# A nanobody against a Rokubacteria acyltransferase

The starting design is a 126-residue nanobody that lies across the strands and connecting loops of an acyltransferase from a Candidatus Rokubacteria bacterium. The structures and binding effects described here, however plausible, are computed and have not been measured.

Target sequence: MRLRRWLHRGLVEWLKALLLIVFRTRLFSLVQQVKTHADILNLKSSLGSCGQAVSIQWPVVVAEPETVHLGQEVSLAAFVHVWGGGGVYIGNRVMIGAHTAIASRTHDYGQDIMYYTVVRKPVTIEDDVWIGSNCVILPGIHIGEGAVVGAGSVVTRDIDAKTVVAGVPARVVARRRERAVQGSEATRGD

Starting nanobody: QVQLVESGGGLVQPGGSLRLSCAASGSDNSVSLRGWYRQAPGKQRELVAHITEEGLTNYADSVKGRFTISRDNAKNTVYLQMNSLKPEDTAVYYCNERRFTKGTSILTGGRFTSSWGQGTQVTVSS

Folding the sequences together gives this model.
Amino acid sequence: MRLRRWLHRGLVEWLKALLLIVFRTRLFSLVQQVKTHADILNLKSSLGSCGQAVSIQWPVVVAEPETVHLGQEVSLAAFVHVWGGGGVYIGNRVMIGAHTAIASRTHDYGQDIMYYTVVRKPVTIEDDVWIGSNCVILPGIHIGEGAVVGAGSVVTRDIDAKTVVAGVPARVVARRRERAVQGSEATRGD
Amino acid sequence: QVQLVESGGGLVQPGGSLRLSCAASGSDNSVSLRGWYRQAPGKQRELVAHITEEGLTNYADSVKGRFTISRDNAKNTVYLQMNSLKPEDTAVYYCNERRFTKGTSILTGGRFTSSWGQGTQVTVSS
Repeated sequence: MRLRRWLHRGLVEWLKALLLIVFRTRLFSLVQQVKTHADILNLKSSLGSCGQAVSIQWPVVVAEPETVHLGQEVSLAAFVHVWGGGGVYIGNRVMIGAHTAIASRTHDYGQDIMYYTVVRKPVTIEDDVWIGSNCVILPGIHIGEGAVVGAGSVVTRDIDAKTVVAGVPARVVARRRERAVQGSEATRGD
Repeated sequence: QVQLVESGGGLVQPGGSLRLSCAASGSDNSVSLRGWYRQAPGKQRELVAHITEEGLTNYADSVKGRFTISRDNAKNTVYLQMNSLKPEDTAVYYCNERRFTKGTSILTGGRFTSSWGQGTQVTVSS
């Protein structure tokens, strides 16, 4: 009887330790999930406007967020940095890869004392644009509908609709396919 | 539904000027980015200029120094002053409004809409 009580106590203590490990891990994960969700909601509330179904992988940084406007179904991957101030206007179904920087505010390198200068130029990103990871979008850039910016690119000039650009500075490397050309594919059958 | 009405297009000689207007119907509690686009025959529609509600502007390289965009928020009207016109400026000019409306509660998102005018023809020819 004493030996059996000893064995039961050992089993109970081992089970307690196992359960505490599991619950502590799950509790920590739940606390982090709640904090992350709250940080995302606070960011969305601070934006000038934010459409429905915007997905944000935390963390991200948005400066002067009252001048930043997101459409619907926008995706921001982790460590995206948006400098507002000049205005940032992002349309619907835009995907922005991790570590991409979008700047609407900068300094004027044409002045003797650049530190005191401010240049504000709006950035516009049309619907259905895909920007890869580790890109830089300079102030005043317009990115046309359905364009693609390859990862690691520095965008210094406006991007036409449905073009694919890449590099430093970004250059056109392809065009996205238009709807099928009916004359050349007439024999495909229906 | 927001409606955009362009006016001021026409035929002009090279070196001439035109002023386009775009009036928006309706008003609400939203932030708008207004702009002008153009489409020449056989070409894609391209940005000409846009202006924020604060009056910050951006221009296509091809029109810098010749065109000026402005807005009158009280009249819901955007203007494009086009000077030193060239034959390559010949196109249909469309006004655009990207409207961002904030959500009504912490549980609802805002609304984004993009509206286009019907276009006004600008022809630069001798």

Residues are numbered sequentially along each chain, without an antibody numbering scheme. The binder's CDR1 meets target strand residues His69, Tyr89 and Thr124, while CDR2 extends toward target Arg120, Pro122 and Gly140. CDR3 runs from the target's Ser49 loop to its acidic Glu126 and Asp127, and framework residues Tyr37 and Leu47 rest against target His142. Each trial alters the best design so far, called the parent.

## 1. Phenylalanine 100 to alanine

Phe100, in the binder's CDR3, lies against target Ser49, His69, Leu70 and Tyr89. Its substitution by alanine reduces predicted affinity, and the parent stands.

Ala100 only grazes target Gly48, Ser49 and His69, and binder Phe112 shifts from target Gly91 and Asn92 toward His69 and Leu70. A methyl group probably cannot cover the surface that the ring buried.

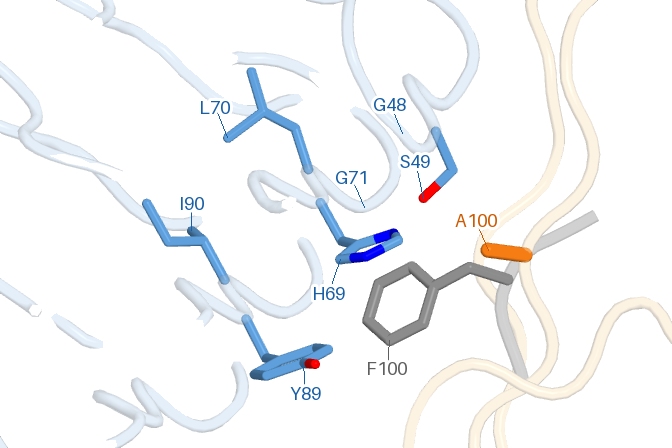
Phenylalanine 100 to alanine near target Ser49, His69, Leu70 and Tyr89, with the old side chain gray, the new one orange and target residues blue. Each close-up shows one of several predicted models, with close polar atoms joined by dashes; only those that persist from model to model count as bonds in the text.

## 2. Serine 114 to lysine

Binder Ser114, late in CDR3, has no stable contact with the target. Compared with the parent, the lysine variant is predicted to bind tighter, and it becomes the new parent.

Lys114 forms salt bridges with target Asp127 and Glu145, and binder Gln44 gains a hydrogen bond to target Glu178. The likely advantage is a long, positively charged side chain that reaches carboxylates too distant for serine.

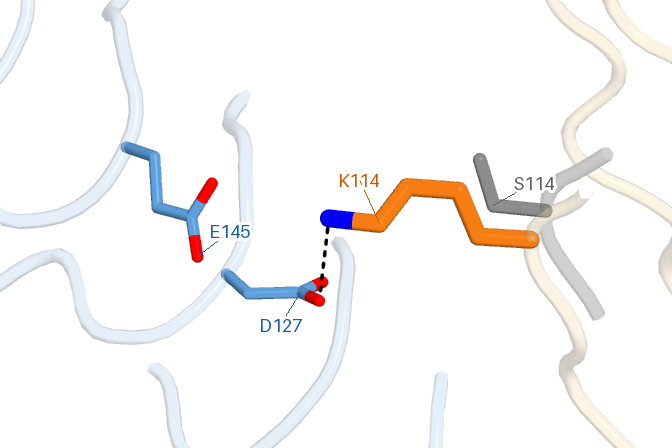
Serine 114 to lysine, with target Asp127 and Glu145.

## 3. Leucine 56 to isoleucine

In the parent, CDR2 residue Leu56 rests against target Gly86 and Pro122. In the isoleucine variant, the modelled interaction is weakened, so leucine stays.

Ile56 keeps Gly86 but trades Pro122 for Arg120. Binder Lys64 approaches the like-charged target Lys121, and the salt bridge from binder Lys114 to target Asp127 is lost. Branching closer to the backbone may fit less well here and unsettle the binder's seating.

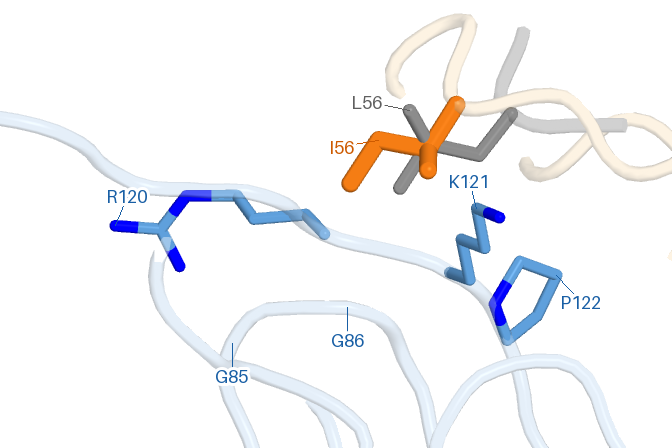
Leucine 56 to isoleucine, with target Gly86, Arg120 and Pro122.

## 4. Threonine 113 to serine

Thr113, in the binder's CDR3, makes no lasting target contact. Applied to the parent, serine is predicted to be binding-neutral and is not adopted.

Ser113 is equally unengaged, so the deleted methyl group probably contributes little to recognition.

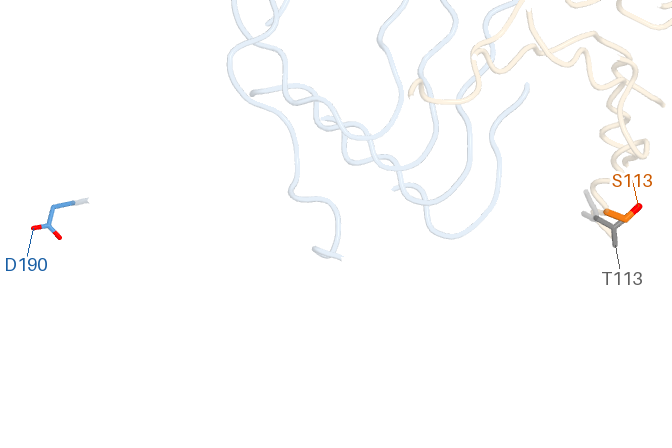
Threonine 113 to serine, with target Asp190.

## 5. Tyrosine 59 to leucine and arginine 111 to glutamate

Binder Tyr59, in CDR2, brushes target Asp158, and Arg111, in CDR3, brushes target Gln72. With both substitutions, computed affinity stays about where it was, and neither is kept.

Leu59 has no persistent contact, while Glu111 still skims Gln72. Tolerance of a charge reversal suggests that these side chains are peripheral, although opposing effects could cancel.

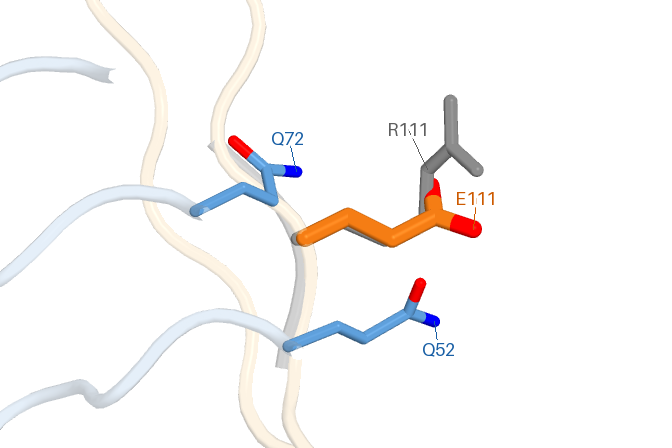
Arginine 111 to glutamate, with target Gln52 and Gln72.

## 6. Phenylalanine 100 to tryptophan and phenylalanine 112 to serine

Binder Phe100 covers target Ser49, His69, Leu70 and Tyr89. Nearby in CDR3, Phe112 lies over target Gly71, Gly91 and Asn92, with a backbone hydrogen bond to Gln72. Of the parent and this double variant, the better predicted binder is the variant, by a wide margin. Both substitutions carry forward.

Trp100 retains the old ring's partners, reaches target Ile90 and hydrogen-bonds to its backbone. Ser112 gives up the ring's packing, but its backbone now bonds to both Gln72 and Asn92. The indole offers more surface and an NH donor, and a smaller neighbor may let the loop settle closer. The trial cannot apportion credit between them.

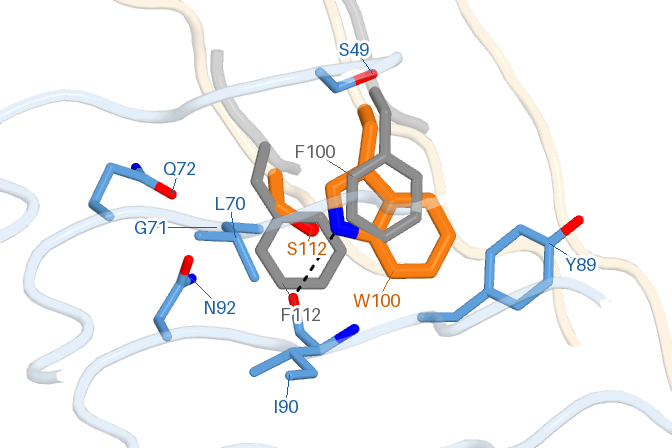
Phenylalanine 100 to tryptophan and phenylalanine 112 to serine, with target Leu70, Gln72, Tyr89, Ile90 and Asn92.

## 7. Leucine 56 to valine and glycine 109 to arginine

Binder Leu56 contacts target Gly86 and Pro122, while Gly109, in CDR3, skims target Cys50, Gly51 and Gln52. Together the substitutions sharply reduce predicted affinity, and both are discarded.

Val56 makes only glancing contacts, and Arg109 leans against Gln52. Binder Lys64 again nears target Lys121, and hydrogen bonds from binder Asn58 to target Pro122 and from binder Ser112 to target Gln72 disappear. Valine may share isoleucine's awkward branching while having less reach, but the bulky arginine could also be responsible.

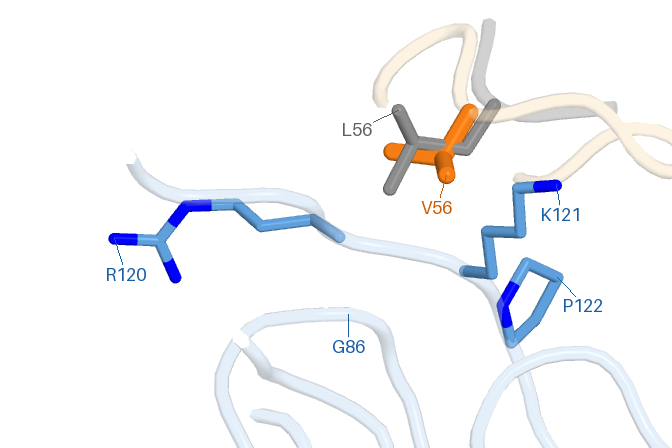
Leucine 56 to valine, with target Gly86, Arg120, Lys121 and Pro122.

## 8. Arginine 98 to leucine

Binder Arg98, early in CDR3, forms salt bridges with target Glu126 and Asp127. The leucine variant is expected to bind more weakly than the parent, so arginine remains.

Leu98 merely grazes target Thr124, and binder Lys114 also loses its bridge to Asp127. A hydrocarbon side chain presumably leaves this acidic patch short of a compensating charge.

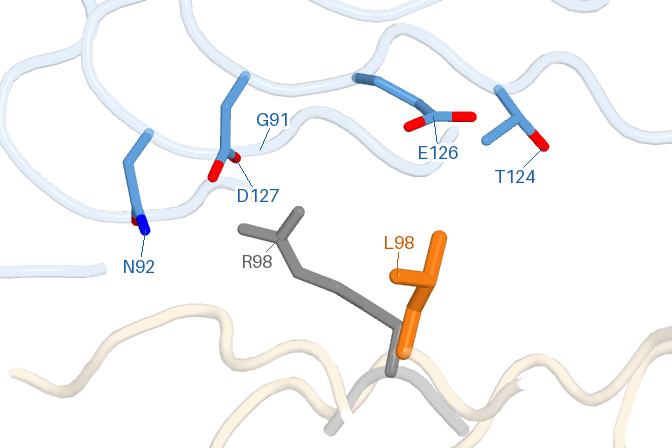
Arginine 98 to leucine, with target Thr124, Glu126 and Asp127.

## 9. Asparagine 58 to phenylalanine

Asn58, in the binder's CDR2, touches target Pro122 and Gly140 and hydrogen-bonds to their backbones. In the phenylalanine variant, the predicted interaction is weakened, and the parent is retained.

Phe58 lies against target His142 instead, and binder Asp61 comes close to the like-charged target Asp158. A bulky, rigid ring probably fits poorly among these polar backbone groups.

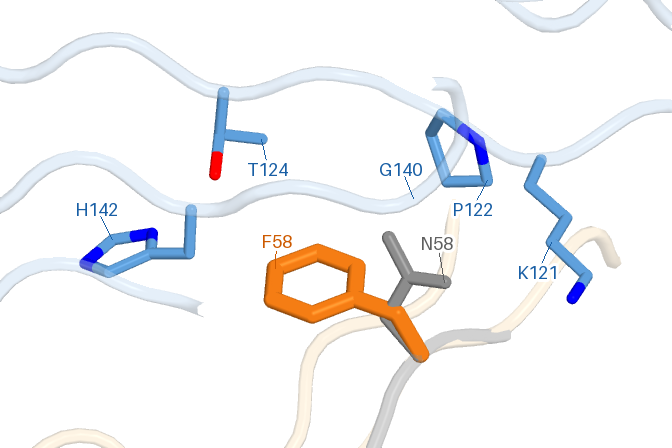
Asparagine 58 to phenylalanine, with target Pro122, Gly140 and His142.

## 10. Asparagine 58 to glycine and arginine 111 to threonine

Binder Asn58 bonds to the target backbone at Pro122 and Gly140, and Arg111 now rests against target Gln72. Applied to the parent, the pair is roughly binding-neutral in the model and is not carried forward.

Gly58 has no stable contact, while Thr111 still meets Gln72. The contacts do not explain why losing asparagine's bonds costs so little. Unless threonine compensates, the result suggests that phenylalanine's penalty comes more from poor fit than from missing bonds.

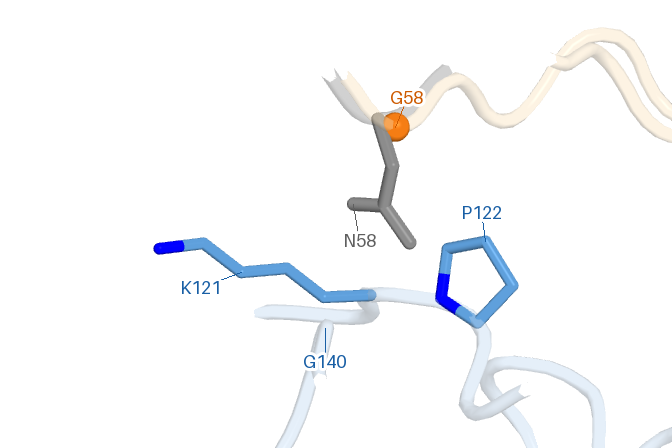
Asparagine 58 to glycine, with target Lys121, Pro122 and Gly140.

## 11. Valine 31 to isoleucine

Val31, in the binder's CDR1, sits against target His69. With isoleucine, predicted affinity is essentially unchanged, and valine stays.

Ile31 touches the same histidine. The added carbon appears to be accommodated without finding a new partner.

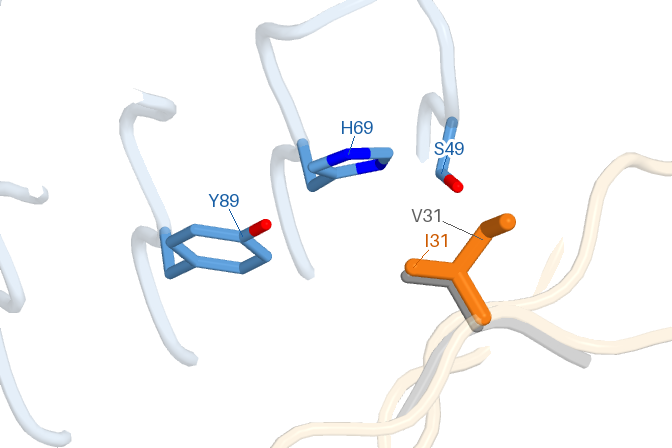
Valine 31 to isoleucine, with target Ser49, His69 and Tyr89.

## 12. Glycine 110 to aspartate

Gly110, in the binder's CDR3, makes backbone-to-backbone hydrogen bonds with target Cys50 and Gln52. Between the parent and the aspartate variant, neither is clearly the better predicted binder, so the parent stands.

Asp110 preserves those bonds, contacts target Ser49 and Cys50, and adds a hydrogen bond to the Cys50 backbone. Binder Trp100, however, loses its packing against target Leu70 and Ile90. The gains and losses may offset each other.

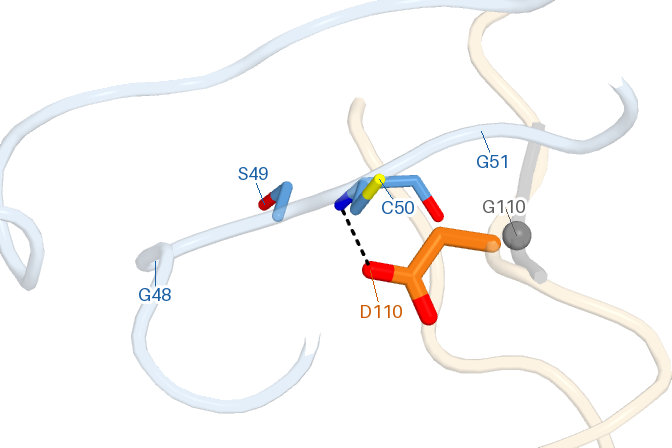
Glycine 110 to aspartate, with target Gly48, Ser49, Cys50 and Gly51.

## 13. Serine 112 to alanine

Binder Ser112 uses its backbone to hydrogen-bond with target Gln72 and Asn92. The alanine substitution is about neutral for predicted affinity, and serine is retained.

Ala112 keeps the bond to Asn92, loses the one to Gln72 and touches target Gly91. The serine hydroxyl therefore seems dispensable, as befits a residue that engages through its main chain.

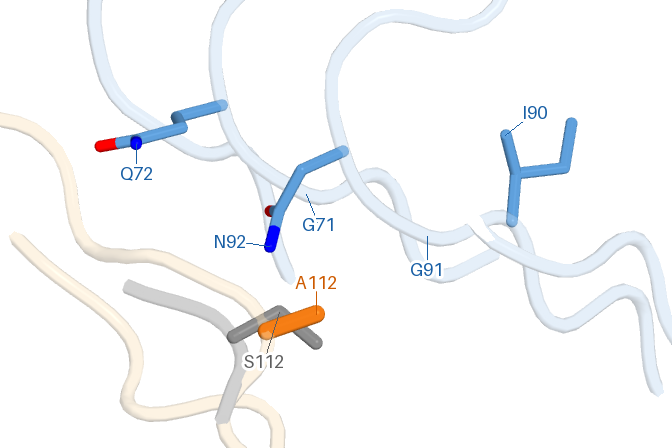
Serine 112 to alanine, with target Gln72, Gly91 and Asn92.

## 14. Tryptophan 100 to isoleucine

Binder Trp100 spans target Ser49, His69, Leu70, Tyr89 and Ile90, and hydrogen-bonds to the Ile90 backbone. The isoleucine variant is predicted to bind more weakly than the parent and is set aside.

Ile100 touches Ser49, Cys50 and His69 but loses the other partners and the hydrogen bond. Taken with the alanine result, this suggests that the site needs the reach of an aromatic ring as well as hydrophobicity.

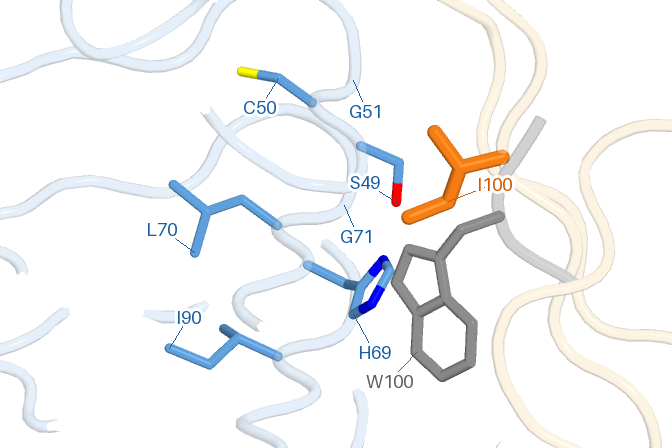
Tryptophan 100 to isoleucine, with target Ser49, Cys50, His69, Leu70 and Ile90.

## 15. Asparagine 58 to glutamine

The amide of binder Asn58 sits against target Pro122 and Gly140, bonding to both backbones. In the glutamine variant, the modelled interaction is strengthened, and this design becomes the parent.

Gln58 keeps those bonds and adds others to the target's Ile141 backbone and to Thr124. It also presses against Thr124, which binder Leu33 releases, while Lys114 loses its bridge to target Asp127. The extra methylene probably lets the amide reach polar partners beyond asparagine's range, without the bulk of a ring.

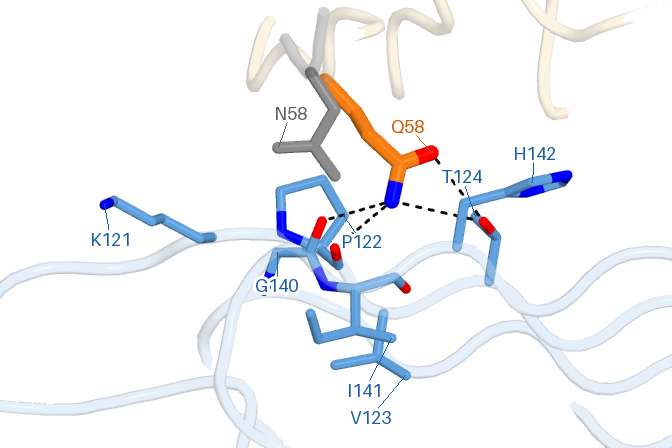
Asparagine 58 to glutamine, with target Pro122, Thr124, Gly140 and Ile141.

## 16. Leucine 107 to methionine and glycine 109 to alanine

In the binder's CDR3, Leu107 grazes the helical target residue Leu41, and Gly109 skims target Cys50, Gly51 and Gln52. Applied to the parent, the pair is predicted to be roughly binding-neutral, and neither is kept.

Met107 has no lasting contact, while Ala109 rests against Gln52. Binder Thr101 and Gly103 gain backbone hydrogen bonds to target Ser49 and Gly48, respectively. These added contacts do not account for the unchanged outcome.

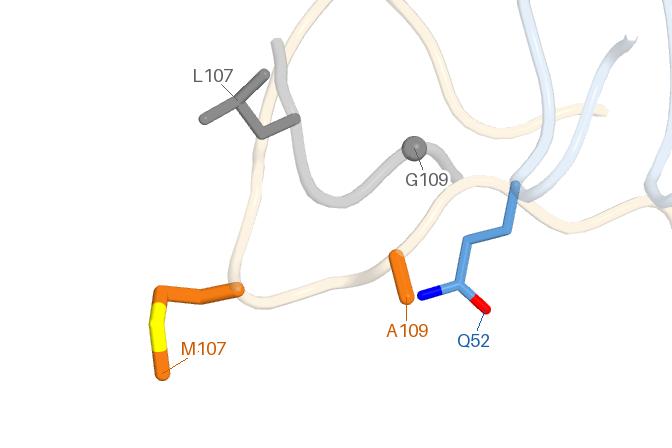
Glycine 109 to alanine and leucine 107 to methionine, with target Gln52 and the old binder laid onto the new pose.

## The final design

The best design is the one from trial 15, combining serine 114 to lysine, phenylalanine 100 to tryptophan, phenylalanine 112 to serine and asparagine 58 to glutamine. It is predicted to bind far better than the starting design, and its interface is modelled with confidence.

Final nanobody: QVQLVESGGGLVQPGGSLRLSCAASGSDNSVSLRGWYRQAPGKQRELVAHITEEGLTQYADSVKGRFTISRDNAKNTVYLQMNSLKPEDTAVYYCNERRWTKGTSILTGGRSTKSWGQGTQVTVSS

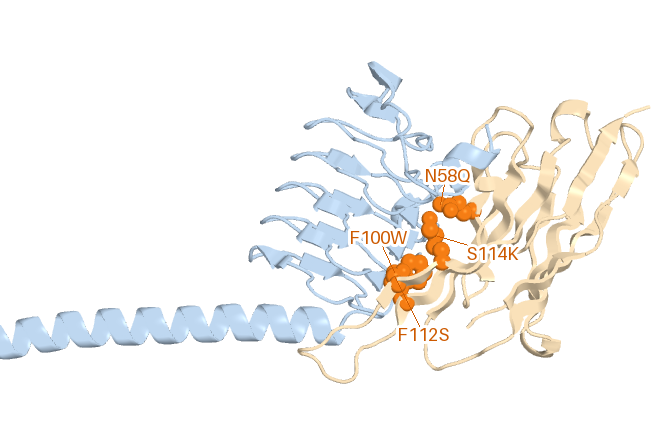
The final complex, with the target pale blue, the binder pale orange and side chains that differ from the start as orange spheres.

## What this target wants from a binder

The predictions favor a large aromatic side chain at binder position 100, covering target His69, Leu70 and Tyr89. The best design has tryptophan there, bonded to the Ile90 backbone and paired with a small residue at 112, where serine and alanine perform alike. Binder positions 110 and 112 engage the target chiefly through their backbones.

The target's acidic patch favors long, positive side chains: binder Arg98 for Glu126 and Asp127, and Lys114, which in the final design bridges Glu126 and Glu145. In CDR2, the predictions favor leucine at 56 against target Gly86 and Pro122, and glutamine at 58 to bond with target Thr124 and the nearby backbone.

They disfavor small or aliphatic residues at 100, loss of the charge at 98, a bulky ring at 58 and branching near the backbone at 56. Arginine at 109 remains suspect, though it is never tested alone. The substitutions tried at binder positions 31, 59, 107, 111 and 113, some only in pairs, make little predicted difference.